The starting design is a 64-residue minibinder against the bacterial endolytic peptidoglycan transglycosylase RlpA, and the model cannot place it on that target with any certainty. All structures and binding outcomes here are computational estimates, and none has been measured.

Target sequence: MQYIQKGLLLSLCLLLAACSSRYDDSHGGSWRGYTETGLASYYADRYHNKKTASGELYRTHLNTAAHMTLPFGSLVRVTNIANGKSVVVKVNDRGAFKRGRIIDLSKSAFSTIGNTRSGLIKVKVEVL

Starting design: SDRYDRYDRDPDDAVFFFYLRFNDGRILPVRVVGSIFDPMEAILRFIRRYPEGQRPQILRVERD

Here is the predicted structure of the unmutated complex.
Amino acid sequence: MQYIQKGLLLSLCLLLAACSSRYDDSHGGSWRGYTETGLASYYADRYHNKKTASGELYRTHLNTAAHMTLPFGSLVRVTNIANGKSVVVKVNDRGAFKRGRIIDLSKSAFSTIGNTRSGLIKVKVEVL
Amino acid sequence: SDRYDRYDRDPDDAVFFFYLRFNDGRILPVRVVGSIFDPMEAILRFIRRYPEGQRPQILRVERD
Repeated sequence: MQYIQKGLLLSLCLLLAACSSRYDDSHGGSWRGYTETGLASYYADRYHNKKTASGELYRTHLNTAAHMTLPFGSLVRVTNIANGKSVVVKVNDRGAFKRGRIIDLSKSAFSTIGNTRSGLIKVKVEVL
Repeated sequence: SDRYDRYDRDPDDAVFFFYLRFNDGRILPVRVVGSIFDPMEAILRFIRRYPEGQRPQILRVERD
């Protein structure tokens, strides 16, 4: 009788642990179509070949991004609101930013939709 | 050019790497662009996006 009760408690704990593990950055399905507006910046050149949070290297000439919450591997369309130009980036890094800033772009991605002399541009982000 | 790189070298801004333990046990570095006058603001706002009871724990910080 005691062993049956202990077995049930252990099974319940395992189920709770399994449920908890489903919150690990994964946000399947519900991110598609997510949109967000805010400021974008870009990586300085010295970060070329530095390891990102995903384990991939940052490459100045690839179209990638750092984001606060989007899963690594997410494809995101980033549109410069001022000129309507867009670029698709892969999220491969994790970032936390000053208020108003929502995304750091690779220099290639930023340069496709804006001028790096601006430092910051206002963008719309859409998860594909 | 200093024009393209001076964003990281603004006297008010610095880059930090915060090593966080997430609820699934993973330890990830988070690239934080924050003010040298309030270096915790961005990372605390990042952590607060997680549900209470599931917030990642700060293990250590390194200035870049």

Each mutant is made from, and compared with, the best design so far, called the template. Mutations are always in the binder, and target residues are marked as such.

The first mutant carries Gly53→Asp and Asp64→Glu, and its predicted affinity is about unchanged. Both positions lie in loops. Asp53 finds no lasting partner, while Glu64, at the C-terminus, rests against target Tyr47. The longer side chain keeps its negative charge and can lie along the aromatic ring, but the pair brings no net benefit, so the starting design remains the template.

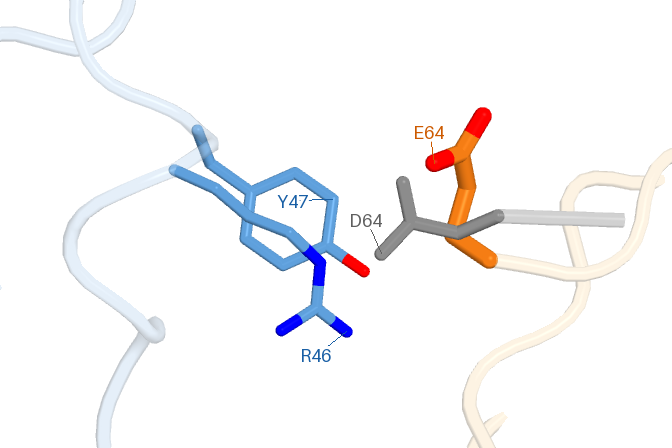
Asp64→Glu beside target Arg46 and Tyr47, with the old side chain in gray, the new one in orange and target residues in blue. Only one of the repeated predictions is pictured each time, with dashes for its possible hydrogen bonds; only those that persist from model to model count as bonds in the text.

Arg31→Gln with Gly34→Tyr gives a predicted loss. Both are in the second strand, where one removes a positive charge and the other puts a large ring in place of glycine. Neither mutant nor template has a dependable placement, so contacts cannot explain the difference.

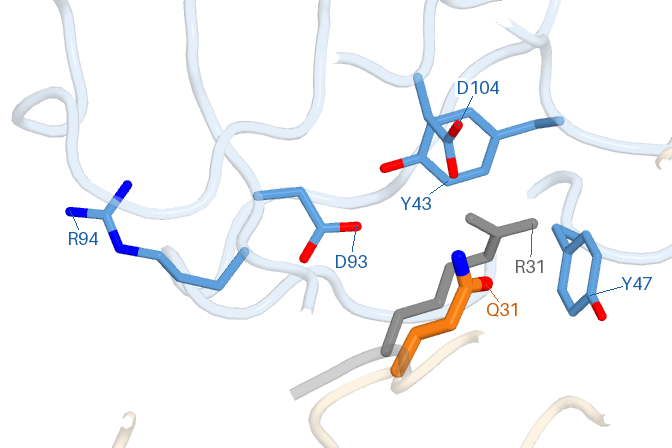
Arg31→Gln with target Tyr43, Tyr47, Asp93, Arg94 and Asp104.

With Glu41→Lys in the helix and Asp64→Arg at the C-terminus, predicted affinity falls. Two acidic side chains become basic, which may suit a target surface rich in arginine and lysine poorly. The binder's position stays uncertain, so this is an inference from charge alone.

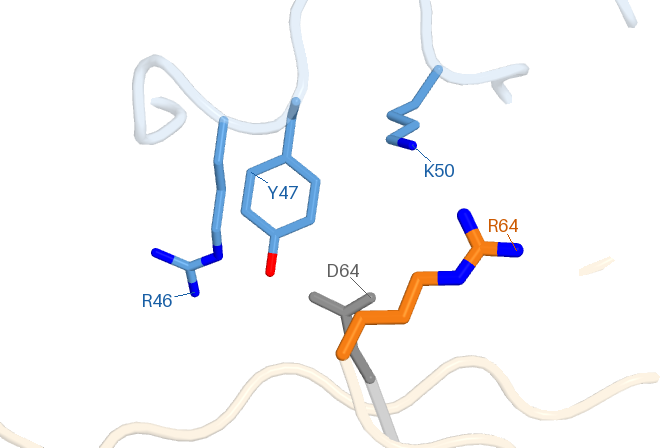
Asp64→Arg near target Arg46, Tyr47 and Lys50.

The Arg31→Leu and Val32→Phe mutant is less likely to bind, by the model. These neighbors make the second strand more hydrophobic, yet no definite binding mode emerges, and there are no reliable contacts to interpret.

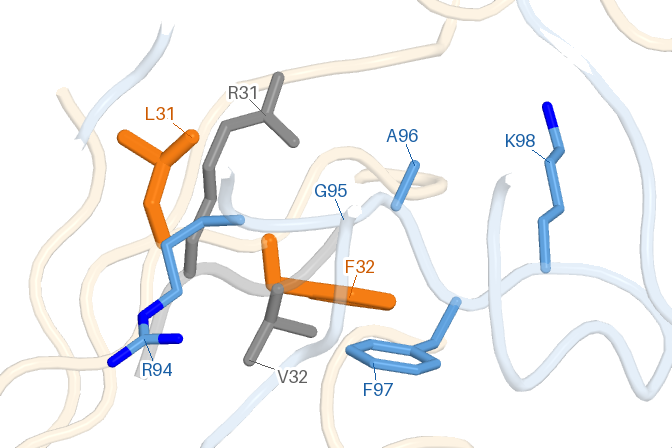
Arg31→Leu and Val32→Phe on superimposed binders, with the target stretch from Arg94 to Lys98.

Val33→Lys in the second strand and Phe46→Val in the helix together lower predicted affinity. One trades a hydrophobic, strand-favoring residue for a charged one, and the other removes an aromatic ring. Either might weaken the fold or a potential binding face, but the placement is too uncertain to tell.

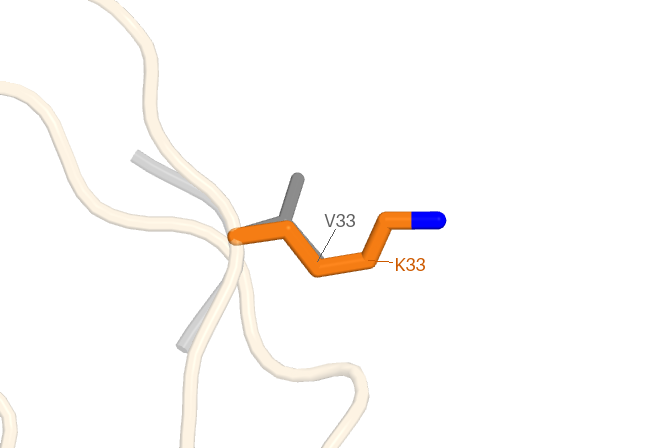
Val33→Lys on superimposed binders, with no target residue near enough to draw.

Pairing Val33→Lys with the loop mutation Arg9→Gly also produces a predicted loss, again without a settled interface. Lys33 is common to this mutant and the previous one, which casts suspicion on it, although it is never tested alone. The template is still the starting design.

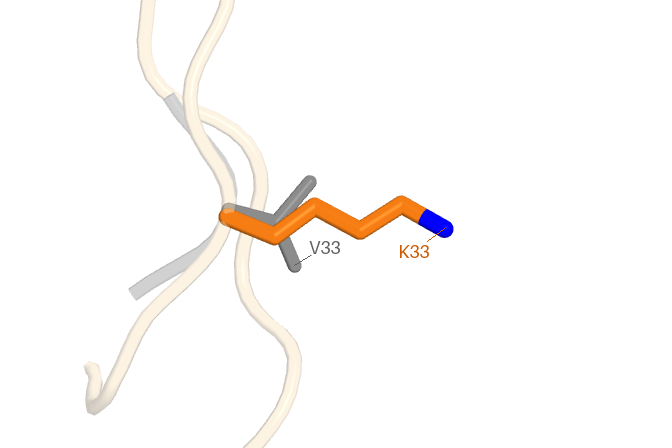
Val33→Lys in the mutant that also carries Arg9→Gly, overlaid with the template, with no target residue in range.

Pro29→Arg and Glu41→Asp bring a large predicted gain. The binder now takes up a definite position. Arg29, in the second strand, hydrogen-bonds to the backbone of target Lys51, and Asp41, in the helix, forms a salt bridge with target Arg99. Proline lacks a backbone NH and often distorts strands, so its removal may also help this strand lie against the target. The shorter acid may hold its charge more steadily near the arginine. Their shares cannot be separated, and both mutations enter the template.

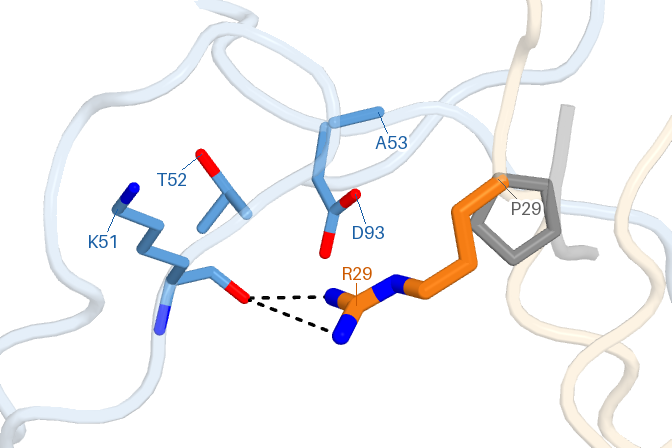
Pro29→Arg with target Lys51, Thr52, Ala53 and Asp93.

With Gly34→Ala and Pro39→Ala, predicted affinity rises. Gly34 only grazes target Lys98, whereas Ala34 sits against it, plausibly because a methyl group offers some surface to the lysine's hydrocarbon stem. Position 39, in the helix, has no persistent target contact before or after, so any effect there is probably conformational.

The binder also shifts. Its Val30 and Val32 come to rest on target Ala96, while its Val33 gives up backbone hydrogen bonds with target Ala96 and Lys98 and its contact with target Phe97. The predicted gain may owe as much to this rearrangement as to the methyl group. Both alanines are carried forward.

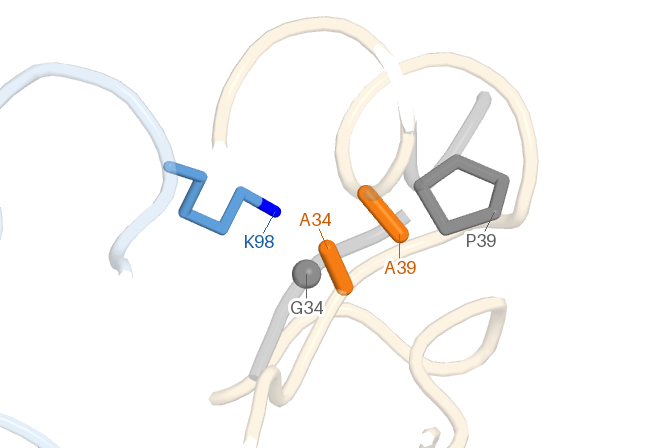
Gly34→Ala and Pro39→Ala, shown with target Lys98.

Arg9→His together with Arg31→Asn makes the design more likely to bind, by the model. Arg31 lies against target Tyr43 and forms a salt bridge with target Asp104. Asn31 exchanges these for a hydrogen bond to target Asp93 and keeps the backbone hydrogen bonds with target Arg94 and Ala96.

In the loop, Arg9 brushes target Ser41, Tyr42 and Gly119, while His9 has no regular partner. The neighboring binder residue Asp8 gains a salt bridge with target Arg101, perhaps because a less positive loop approaches this basic patch more easily. This mutant becomes the template.

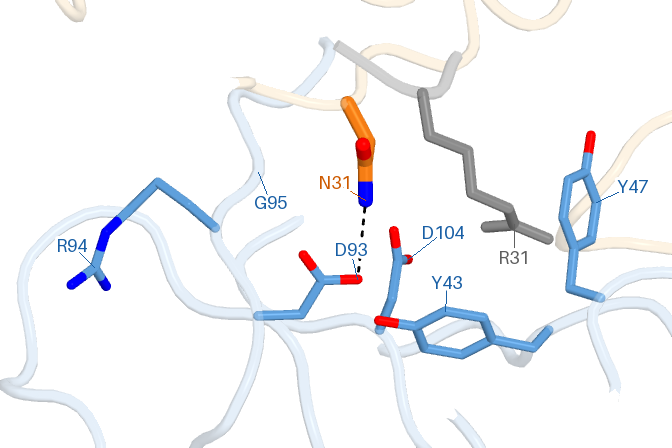
Arg31→Asn among target Tyr43, Asp93, Arg94 and Asp104.

Tyr4→Trp and Asp38→Pro leave predicted affinity about level. Tyr4, in the N-terminal loop, makes only glancing contact with target Ala44. The larger Trp4 hydrogen-bonds to the backbone of target Tyr42 and nestles among target Tyr42, Tyr43 and Tyr47. In the helix, Pro38 loses the faint contact that Asp38 has with target Lys98. The two effects may cancel, or the added aromatic contacts may be worth little. Neither mutation is kept.

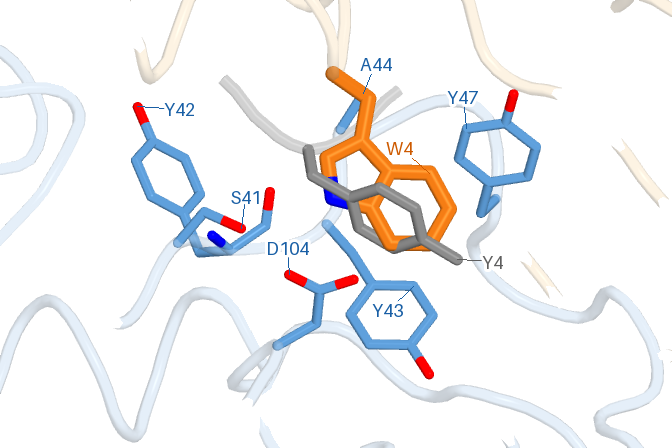
Tyr4→Trp with target Tyr42, Tyr43, Ala44 and Tyr47.

For Asp5→Gln with Tyr7→Lys, the model predicts essentially no change. Position 5 holds no steady contact in either form, and Lys7 loses only the marginal touch of Tyr7 on target Gly119. These loop side chains appear peripheral, and the template stands.

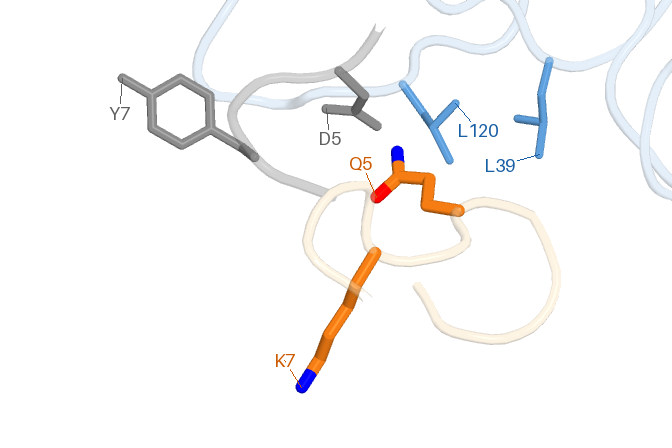
Tyr7→Lys and Asp5→Gln on superimposed binders, with target Leu39 and Leu120.

The helix mutations Ile43→Tyr and Arg45→Trp cause a large predicted loss. Arg45 hydrogen-bonds to the backbone of target Phe97 and lies along target Arg99 despite their like charges. Trp45 still meets target Arg99 and reaches target Met68, but the hydrogen bond is gone. Tyr43 loses the slight contact of Ile43 with target Ala96.

As the binder moves, its Leu28 meets target Phe72, and its Val33 regains contact with target Phe97 and a backbone bond to target Ala96. In exchange, binder Val32 leaves target Ala96, Ala34 leaves target Lys98, and Asp41 loses its salt bridge with target Arg99. The bulky rings seem to displace the helix from a better arrangement.

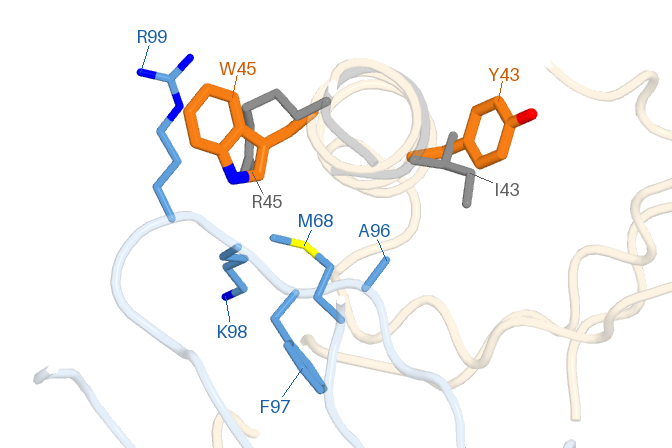
Arg45→Trp and Ile43→Tyr with target Met68, Ala96, Phe97 and Arg99.

Asn31→Arg, a reversion, combined with Arg49→Gln has about the same predicted affinity as the template. Arg31 recovers target Tyr43 and Asp104 in place of the bond to target Asp93, and the backbone pairing persists. In the helix, Arg49 lies across target Met68 and Thr69, which the shorter Gln49 scarcely reaches. The binder shifts, bringing its Asp38 against target Lys98. Backbone pairing may matter more at position 31 than the choice between these side chains, though opposing effects could be hidden. The template keeps Asn31 and Arg49.

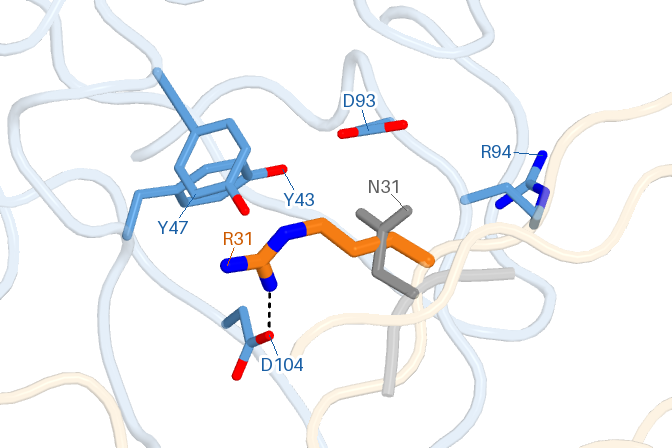
Asn31→Arg with target Tyr43, Asp93, Arg94 and Asp104.

With Ala34→Ile and Arg45→Met, predicted affinity falls steeply, and the model can no longer place the binder reliably. Methionine cannot supply arginine's side-chain hydrogen bonding near the backbone of target Phe97, and isoleucine may be too large for the spot alanine occupies beside target Lys98. Either or both could be responsible.

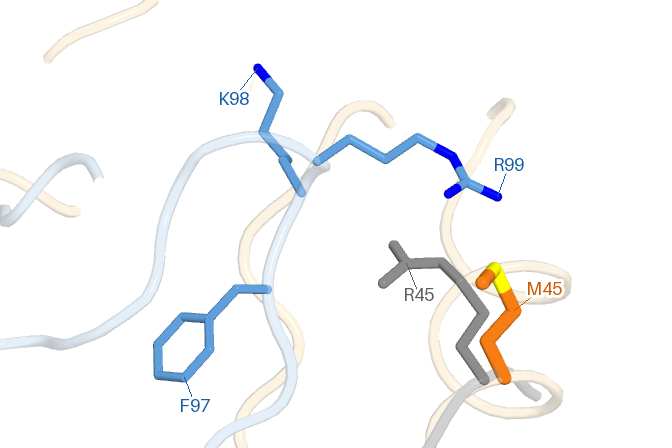
Arg45→Met overlaid on the template, with target Phe97, Lys98 and Arg99.

The Asp13→Ser and Ala34→Val mutant is far less likely to bind, by the model. Ser13, in a loop, loses the salt bridge that Asp13 makes with target Lys98, although Val34 still touches that lysine. The binder repositions, separating its Asp8 from target Arg101, its Val32 from target Ala96 and its Ala42 from target Phe97. Binder Arg26 gains a salt bridge with target Asp24, and binder Arg6 meets target Ser41, but also comes near the like charge of target Arg101. The missing acid is a plausible cause, as is a branched side chain at position 34.

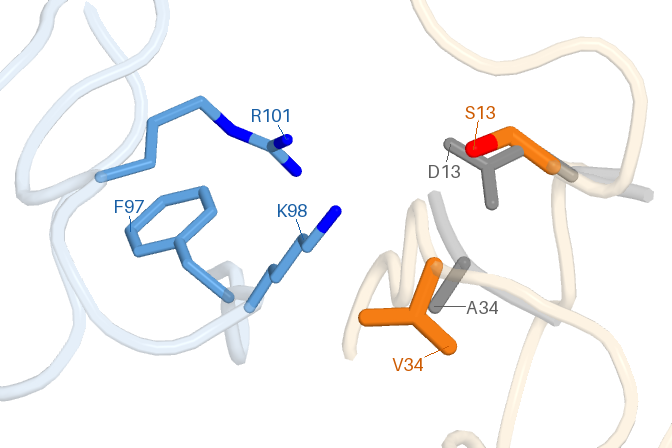
Ala34→Val and Asp13→Ser with target Phe97, Lys98 and Arg101.

For Asp13→Glu with Phe46→Val, predicted affinity is lower. Glu13 keeps the salt bridge with target Lys98 and adds one with target Arg101. Phe46 spans target Met68, Arg94 and Ala96, whereas the smaller Val46 no longer reaches the arginine. The binder shifts, and target Lys98 loses both its salt bridge with binder Asp10 and its contact with binder Ala34. Removing the ring may be the cost, consistent with the earlier Phe46→Val mutant, but the longer acid could also disturb the arrangement around the lysine.

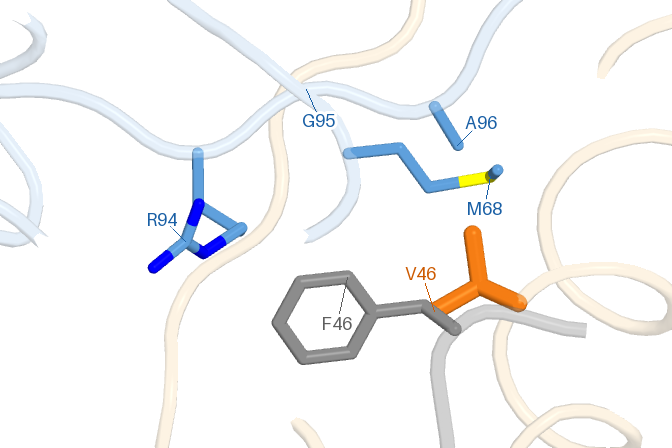
Phe46→Val with target Met68, Arg94, Gly95 and Ala96.

The best design overall is the template carrying Arg9→His, Pro29→Arg, Arg31→Asn, Gly34→Ala, Pro39→Ala and Glu41→Asp. Its predicted affinity is far higher than that of the start, and its interface is modelled with confidence.

Final design: SDRYDRYDHDPDDAVFFFYLRFNDGRILRVNVVASIFDAMDAILRFIRRYPEGQRPQILRVERD

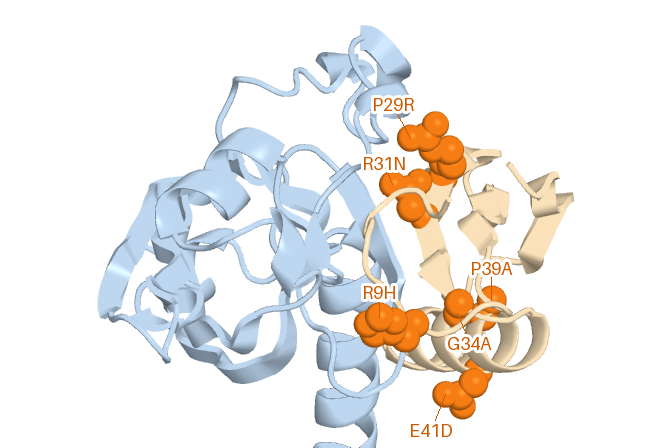
The whole final complex, with the target in pale blue, the binder in pale orange and the side chains that differ from the start as orange spheres.

The predictions favor a binder that lays a strand along target residues Asp93 to Ala96. Binder position 31 supplies the backbone pairing, with either asparagine or arginine, and hydrophobic Leu28, Val30 and Val32 cover target Arg94 to Ala96. The favored strand has arginine at 29, bonding to the backbone of target Lys51, and a small alanine at 34 beside target Lys98.

They also favor acids facing the target's basic loop: binder Asp10 and Asp13 for target Lys98, Asp8 for target Arg101, and Asp41 for target Arg99. The binder's helix contributes a small Ala42 against target Ala96 and Phe97, a hydrogen-bonding Arg45 at the backbone of target Phe97, and an aromatic Phe46 and long Arg49 around target Met68. Elsewhere, binder Val15, Phe17 and Asp64 gather around target Tyr47, with Asp64 also pairing with target Arg46, and binder Gln54 rests on target Arg22.

The changes to avoid are inferred from paired mutations, so none is established alone. The predictions disfavor proline at 29, lysine at 33, side chains larger than alanine at 34, loss of the acid at 13, basic residues at 41 and 64, hydrophobic replacements for Arg45 and valine in place of Phe46. Extra aromatic bulk brings no predicted gain in any mutant that adds it, and new contacts appear to be poor compensation for disturbing the salt bridges to the target's basic loop.